Q: The target is mitochondrial methylmalonyl-CoA epimerase: MAASLFVVVSQLASVSIPGSVWKLGRLNHIAIAVPDMEKATALYRDVLGAQVSGKVPLPEHGVYTVFVELGNTKLELLHPLGEKSPIAGFLQKNKSGGMHHICIEVDDISAAIVDLKARNIRTLSAEPRIGAHGKPVMFLHPKDCDGVLVELEQA

The starting minibinder is: LSKETLQEMLLALRAAIRILEAYEEENPGGEYSKIVAEAKEVLDEALDEVIINLWYKMYVPGQ

Folding the sequences together gives this model.
């Protein structure tokens, strides 16, 4: 009895490519560093017509935040809180502001990190940590992501 | 590195870059402009690493 080509191909695929147990989900947010929070908020609220949140200080993270709601995702406007804020350093290099990071949800962040490390993608820490939104997160190094700081967040 | 050490490095690197930028503003096309540009490039790369690591340390402090 000859084994079917389908069985042989299935066995080879099973051995050579472990099934992915994780996948990307939605774009949770795009973070934008802004030199003038009030001006940036007015652009989105008054010129572009978006719903924007109030300004919230997060001193433990060194930022003020404003969210711009777009329905399918949100923008996170970041402005420095304190001289030691990493956003202050970012704005020194990018004086007009700019995209700071993107956050993409994943269905299984632990599986994603194991797989990404096996593929030589640099992460900023060995393990996921609880982020500002209470979910496990991990950041990928921008040198492996075409200069983009990528945050993965457990959905 | 600790958050405090990264913050000190951030401030020092920013200060060094501001000094070089002040020179460039007062001496456009000046006699040291090539050396200043090269020093800024080295400092900019170091600052990039400090910024992303500090962001991570402050973003995920266990909250």
């Amino acid at each position: 009895m000859a084994a079917s080509l389908f069985v042989v191909v299935s066995q080879l695929a099973s051995v050579s490519i472990p099934g992915s147990v994780w996948k990307l989900g939605r774009l949770n947010h795009i973070a934008i560093a802004v030199p003038d929070m009030e001006k940036a908020t007015a652009l989105y609220r008054d010129v572009l017509g978006a719903q924007v949140s109030g300004k919230v200080p997060l001193p433990e993270h060194g930022v003020y935040t404003v969210f711009v709601e777009l329905g399918n995702t949100k923008l996170e406007l970041l402005h420095p809180l304190g001289e030691k804020s990493p956003i202050a350093g970012f704005l020194q290099k990018n004086k007009s502001g700019g995209m700071h990071h993107i956050c993409i949800e994943v269905d299984d962040i632990s599986a994603a990190i194991v797989d990404l490390k096996a593929r030589n993608i640099r992460t900023l820490s060995a393990e996921p940590r609880i982020g500002a939104h209470g979910k496990p997160v991990m950041f990928l190094h921008p040198k492996d992501c075409d200069g983009v700081l990528v945050e993965l967040e457990q959905a | 590195l600790s958050k405090e050490t990264l913050q000190e490095m951030l401030l020092a690197l920013r200060a060094a870059i501001r000094i070089l930028e002040a020179y460039e503003e007062e001496n456009p096309g000046g006699e040291y402009s090539k050396i200043v540009a090269e020093a800024k490039e080295v400092l900019d790369e170091a600052l990039d690493e400090v910024i992303i690591n500090l962001w991570y340390k402050m973003y995920v402090p266990g909250q």

All structures and effects here come from computation, not from experiment.

What does W55Y do to the binder?

A: Trp55, on the second helix, nestles among the target's Leu78, Pro86, Ile87, His100, His101 and Phe139. The change is predicted to weaken binding. The mutant has no reliable placement, perhaps because tyrosine's single ring fills this largely nonpolar pocket less well.

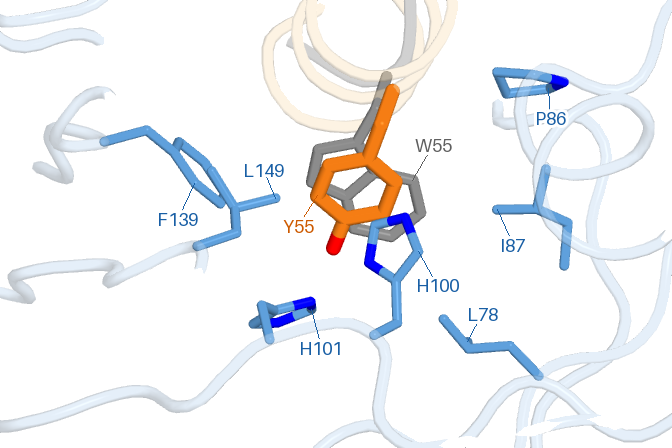
W55Y near the target's Leu78, Ile87 and Phe139, with the old side chain gray, the new one orange and target residues blue. Throughout, dashed lines are the polar contacts of just the one model drawn; the description keeps to bonds found in a majority of the models.

Q: And W55N?

A: This replaces the same pocket-filling tryptophan, and is also predicted to weaken binding. The docking becomes uncertain; asparagine is probably too small and polar. Trp55 stays.

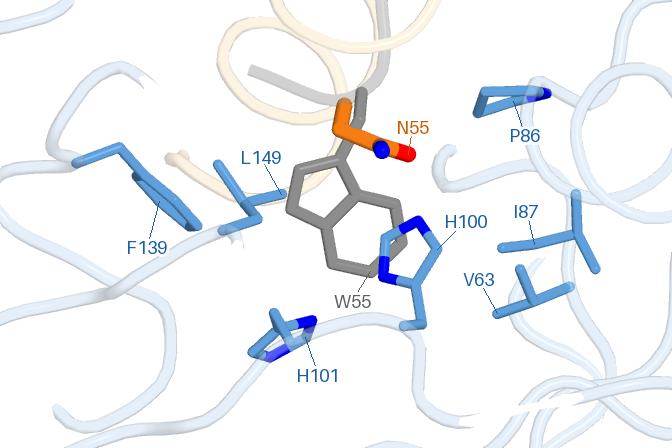
W55N with the target's Pro86, Ile87 and Phe139.

Q: What about L11M with G62S?

A: Leu11, on the first helix, rests against the target's Glu83 and Lys84, while Gly62, in the tail, has no lasting contact. Predicted binding is essentially unchanged. Neither new residue holds on to the target, suggesting that Leu11's contacts matter little. The starting design remains the current lead.

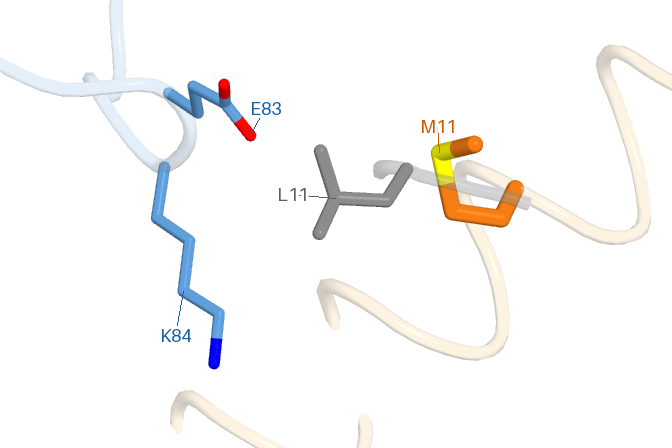
L11M beside the target's Glu83 and Lys84.

Q: How does P61R fare?

A: Pro61, in the binder's tail, touches the target's His61. The change is predicted to strengthen binding, and this mutant becomes the current lead. Arg61 lies against the target's Ile130 and forms a backbone-to-backbone hydrogen bond with it. Proline is rigid and lacks an amide hydrogen, so the benefit may come from freeing the backbone more than from adding charge.

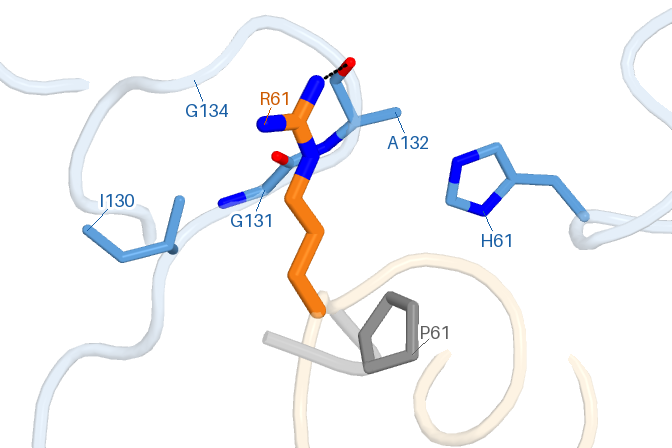
P61R with the target's His61 and Ile130.

Q: What happens with E49S?

A: Glu49, on the second helix, leans on the target's His141 and hydrogen-bonds to it. Serine is predicted to weaken binding, so the glutamate is kept. No dependable binding mode emerges; serine may be too short to reach the histidine.

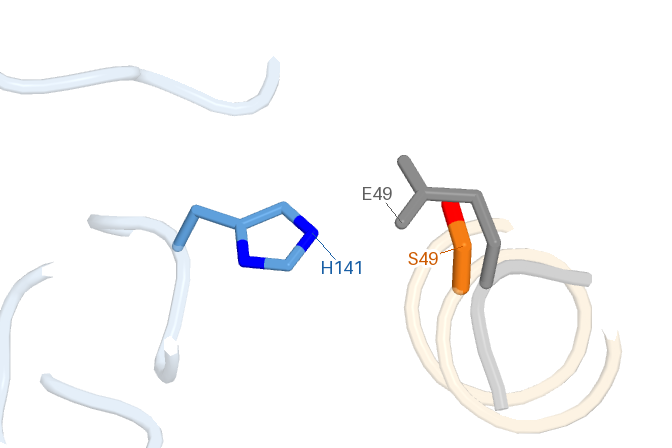
E49S next to the target's His141.

Q: And L11M alone?

A: In the current lead, Leu11 has no persistent target contact. The change makes no real difference to predicted binding and is not adopted. Methionine finds no partner either.

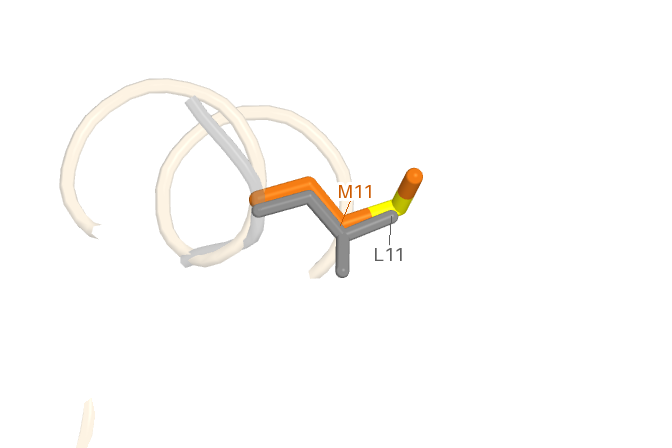
L11M, with no target residue near enough to draw.

Q: What does Y56L do?

A: Tyr56, on the second helix, contacts the target's Leu124, Ser125 and Phe139, with a hydrogen bond to Ser125. The mutant is predicted to weaken binding and is dropped. Its position on the target is unresolved. Leucine offers neither ring nor hydroxyl, and this partly polar patch plausibly uses both.

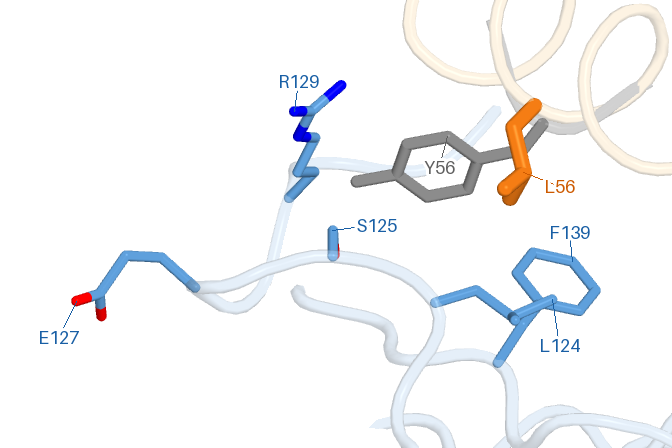
L54P's neighbor on the helix, Y56L, with the target's Leu124, Ser125 and Phe139.

Q: How about L54P?

A: Leu54, also on the second helix, sits against the target's Pro86. Proline is predicted to weaken binding sharply, so Leu54 stays. The complex cannot be placed with confidence, probably because proline disrupts the helix right beside the binder's Trp55.

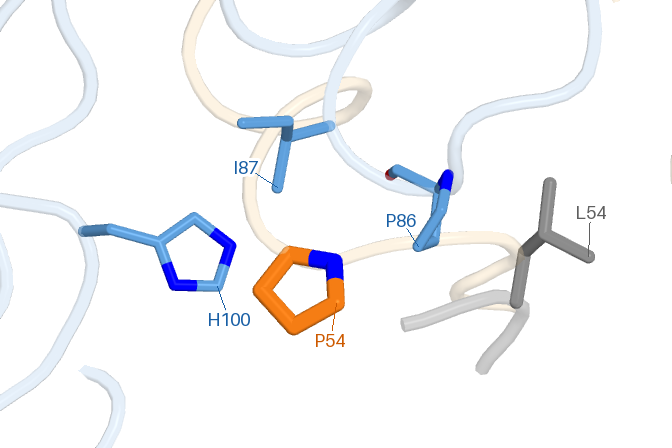
L54P laid onto the earlier design's pose, near the target's Pro86 and Ile87.

Q: And I51K?

A: Ile51, a turn earlier, meets the target's Gly89. This change is predicted to weaken binding greatly and is discarded. The mutant settles into no clear pose. A long, positive side chain may suit this close approach poorly, especially with the target's Lys93 nearby.

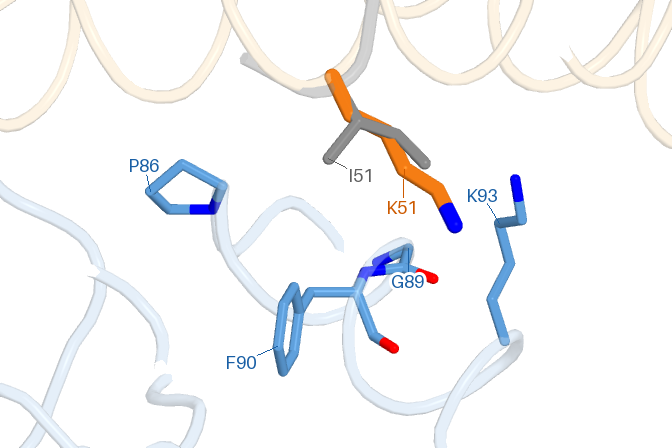
I51K overlaid on the earlier design's pose, with the target's Gly89, Phe90 and Lys93.

Q: What comes of Y59K?

A: Tyr59 ends the second helix, touching the target's Gly131, Ala132, Val137, Phe139 and Glu151. It hydrogen-bonds to Glu151 and, backbone to backbone, to Ala132. Lysine is predicted to strengthen binding greatly, making this the current lead. Lys59 keeps the backbone bond and touches the target's His61, while the binder's Leu10 and Leu11 regain contact with the target's Lys84. Attraction to nearby Glu151 might help, but no salt bridge appears here, and the contacts do not explain so large a gain.

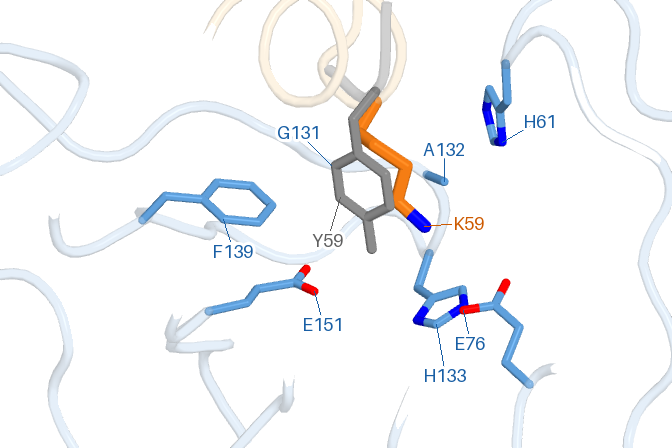
Y59K among the target's His61, Ala132, Phe139 and Glu151.

Q: What about I17A together with L47M?

A: Ile17, on the first helix, just grazes the target's Gln92, and Leu47, on the second, rests on its Lys93. Together the changes are predicted to weaken binding severely, and neither is kept. Neither new residue keeps a stable contact. Packing against the target or between the binder's helices may suffer, but the two effects cannot be separated.

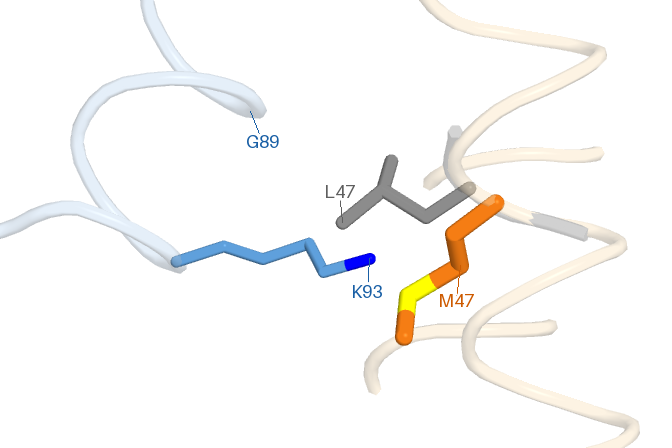
L47M near the target's Gly89 and Lys93.

Q: And Q7R with Y56S?

A: Gln7, on the first helix, touches the target's Lys84; Tyr56 holds its Leu124, Ser125 and Phe139. The pair is predicted to weaken binding substantially and is set aside. No trustworthy pose results. Losing the tyrosine fits the Y56L outcome, though arginine near Lys84 could also be repelled.

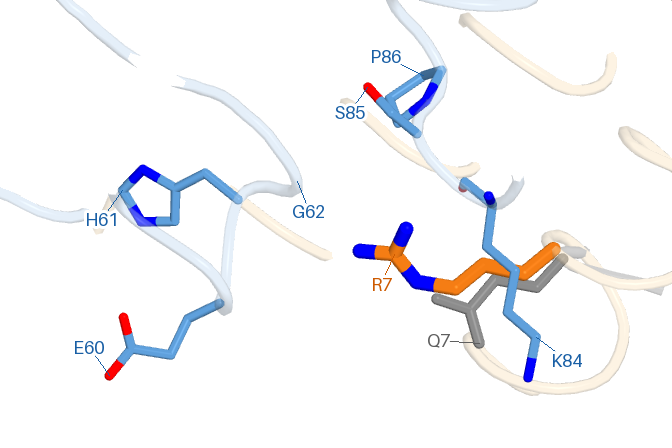
Q7R placed on the earlier design's pose, near the target's Glu60, Lys84 and Pro86.

Q: How do R14K and I52P fare together?

A: Arg14, on the first helix, lies along the target's Ala88, Gly89 and Gln92, hydrogen-bonding to Gln92 and the Glu83 backbone. Ile52, on the second, contacts the target's Leu124, His141, Pro142 and Leu149. This mutant is predicted to weaken binding drastically, so the current lead stands. Its docking is undefined. A proline within the helix is the likelier cause, although neither change is isolated.

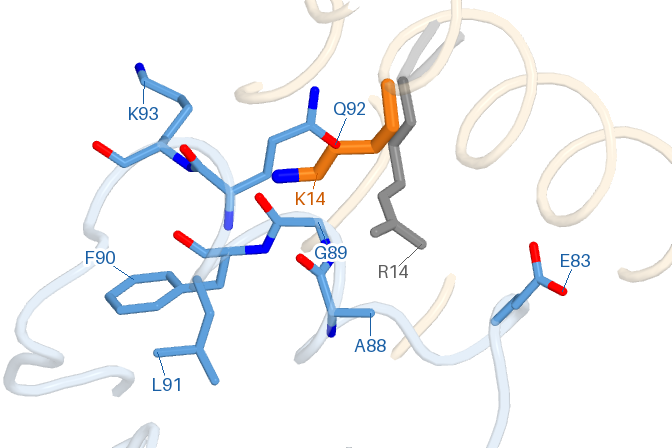
R14K superimposed on the earlier design's pose, with the target's Glu83, Gly89 and Gln92.

Q: What does I52V do?

A: It trims the isoleucine on that same patch. Predicted binding holds about level, and Ile52 is retained. Valine still reaches the target's Leu124 and Pro142 but loses His141 and Leu149, so a slightly smaller nonpolar group seems sufficient.

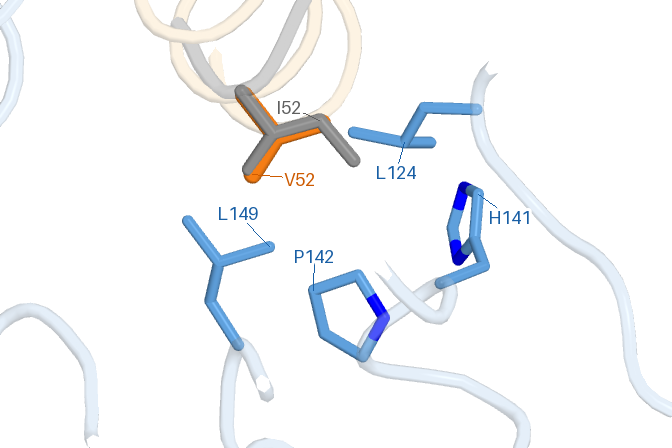
I52V with the target's Leu124, His141, Pro142 and Leu149.

Q: What about L11Q with D48Y?

A: Leu11 now touches the target's Glu83 and Lys84, and Asp48, on the second helix, forms a salt bridge with its Lys93. The combination is predicted to weaken binding considerably and is not carried forward. Gln11 hydrogen-bonds to the Glu83 backbone, and Tyr48 shifts to the target's Pro142. Since position 11 tolerated methionine, the lost salt bridge is the stronger suspect, though that is unproven.

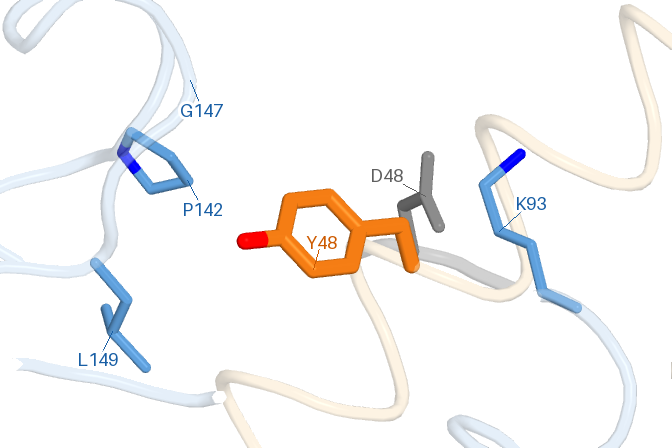
D48Y near the target's Lys93 and Pro142.

Q: And L10E?

A: Leu10, on the first helix, lies against the target's Lys84. Glutamate is predicted to weaken binding by a wide margin, so leucine stays. Glu10 only brushes the target's Gly89, without pairing with Lys84, and the binder's Leu11 loses its contacts too. The charge probably unsettles nonpolar packing along this helix.

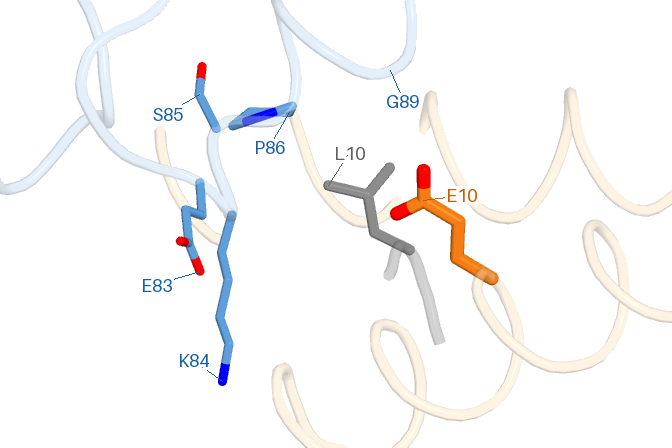
L10E with the target's Glu83, Lys84 and Gly89.

Q: What happens with R14M and I51S?

A: Arg14 has its hydrogen bonds to the target's Glu83 and Gln92, and Ile51 now contacts the target's Pro86, Gly89 and Phe90. The pair is predicted to strengthen binding and becomes the current lead. Met14 still lies along Ala88, Gly89 and Gln92, keeping its backbone bond to Gln92, while Ser51 only skims Pro86 and Gly89. The binder's Arg18 gains a hydrogen bond to Gln92, and its Leu47 reaches Gly89. Less bulk or positive charge may let this target helix settle better, but neither change can be credited alone.

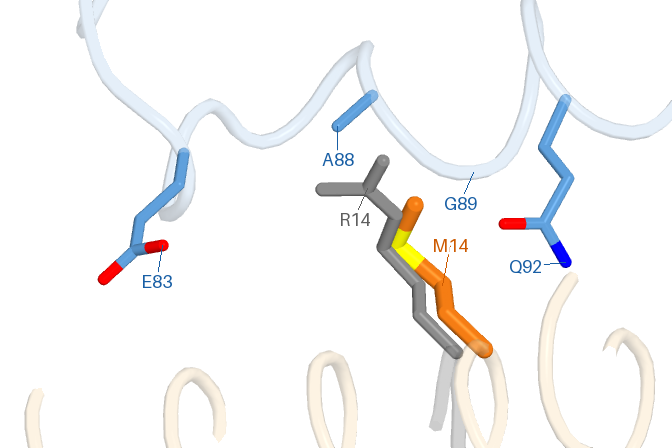
R14M beside the target's Ala88, Gly89 and Gln92.

Q: How about A15K with K59Y?

A: Ala15, on the first helix, has no regular target contact. In the current lead, Lys59 touches the target's Phe139 and forms a salt bridge with its Glu151. Predicted binding stays much the same, so neither change is taken up. Lys15 finds no partner, while Tyr59 recovers its broad packing and hydrogen bond to Glu151.

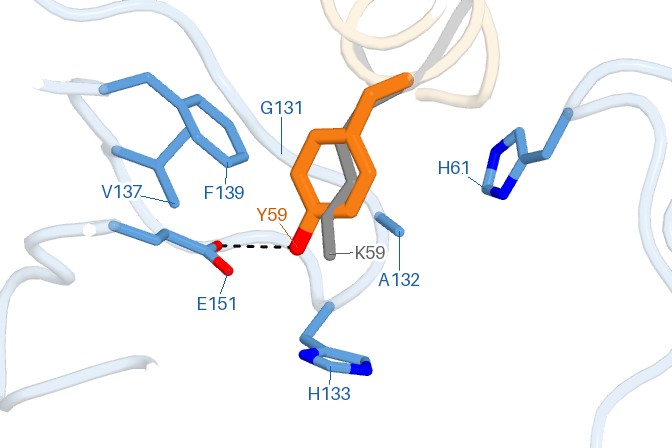
K59Y with the target's Ala132, Val137, Phe139 and Glu151.

Q: And K59Y by itself?

A: This replaces the same salt-bridging lysine, again with no appreciable effect on predicted binding, and Lys59 stays. Tyrosine hydrogen-bonds to the target's Glu151 and Ala132 backbone, and its packing may offset the lost charge pair. Lysine's earlier advantage therefore seems to depend on the rest of the binder.

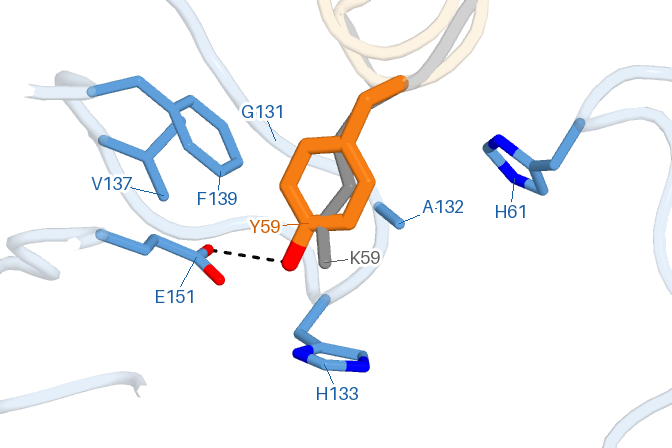
K59Y among the target's Gly131, Ala132, Phe139 and Glu151.

Q: Which design is best overall?

A: The one carrying R14M, I51S, Y59K and P61R, which together are predicted to strengthen binding greatly over the start: LSKETLQEMLLALMAAIRILEAYEEENPGGEYSKIVAEAKEVLDEALDEVSINLWYKMKVRGQ

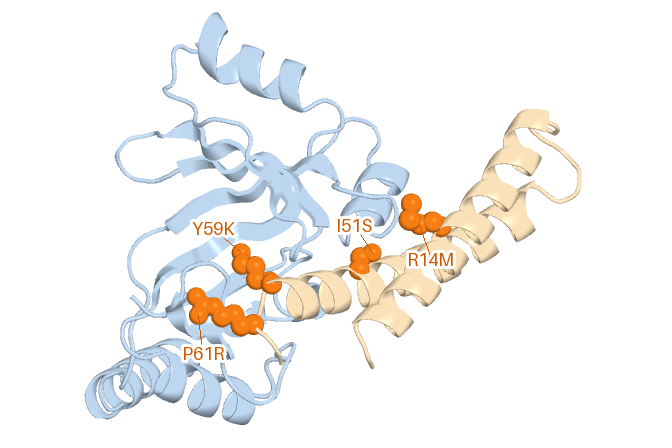
The final complex, with the target pale blue, the binder pale orange and side chains differing from the start as orange spheres.

Q: What does this target want from a binder?

A: The predictions favor an intact second helix presenting Trp55 to the pocket around the target's Ile87 and Phe139, Tyr56 to its Leu124 and Ser125, and Glu49 to its His141. Binder position 52 takes isoleucine or valine, and Asp48 probably helps by pairing with the target's Lys93. Lysine or tyrosine at binder position 59 can engage the target's Glu151, and Arg61 lets the tail's backbone bond to its Ile130. Around the target's Lys84 to Gln92, the predictions favor the binder's Leu10 and the pairing of Met14 with Ser51, while position 11 accepts leucine or methionine. They disfavor proline within the second helix, smaller replacements at positions 49, 55 and 56, glutamate at 10 and lysine at 51.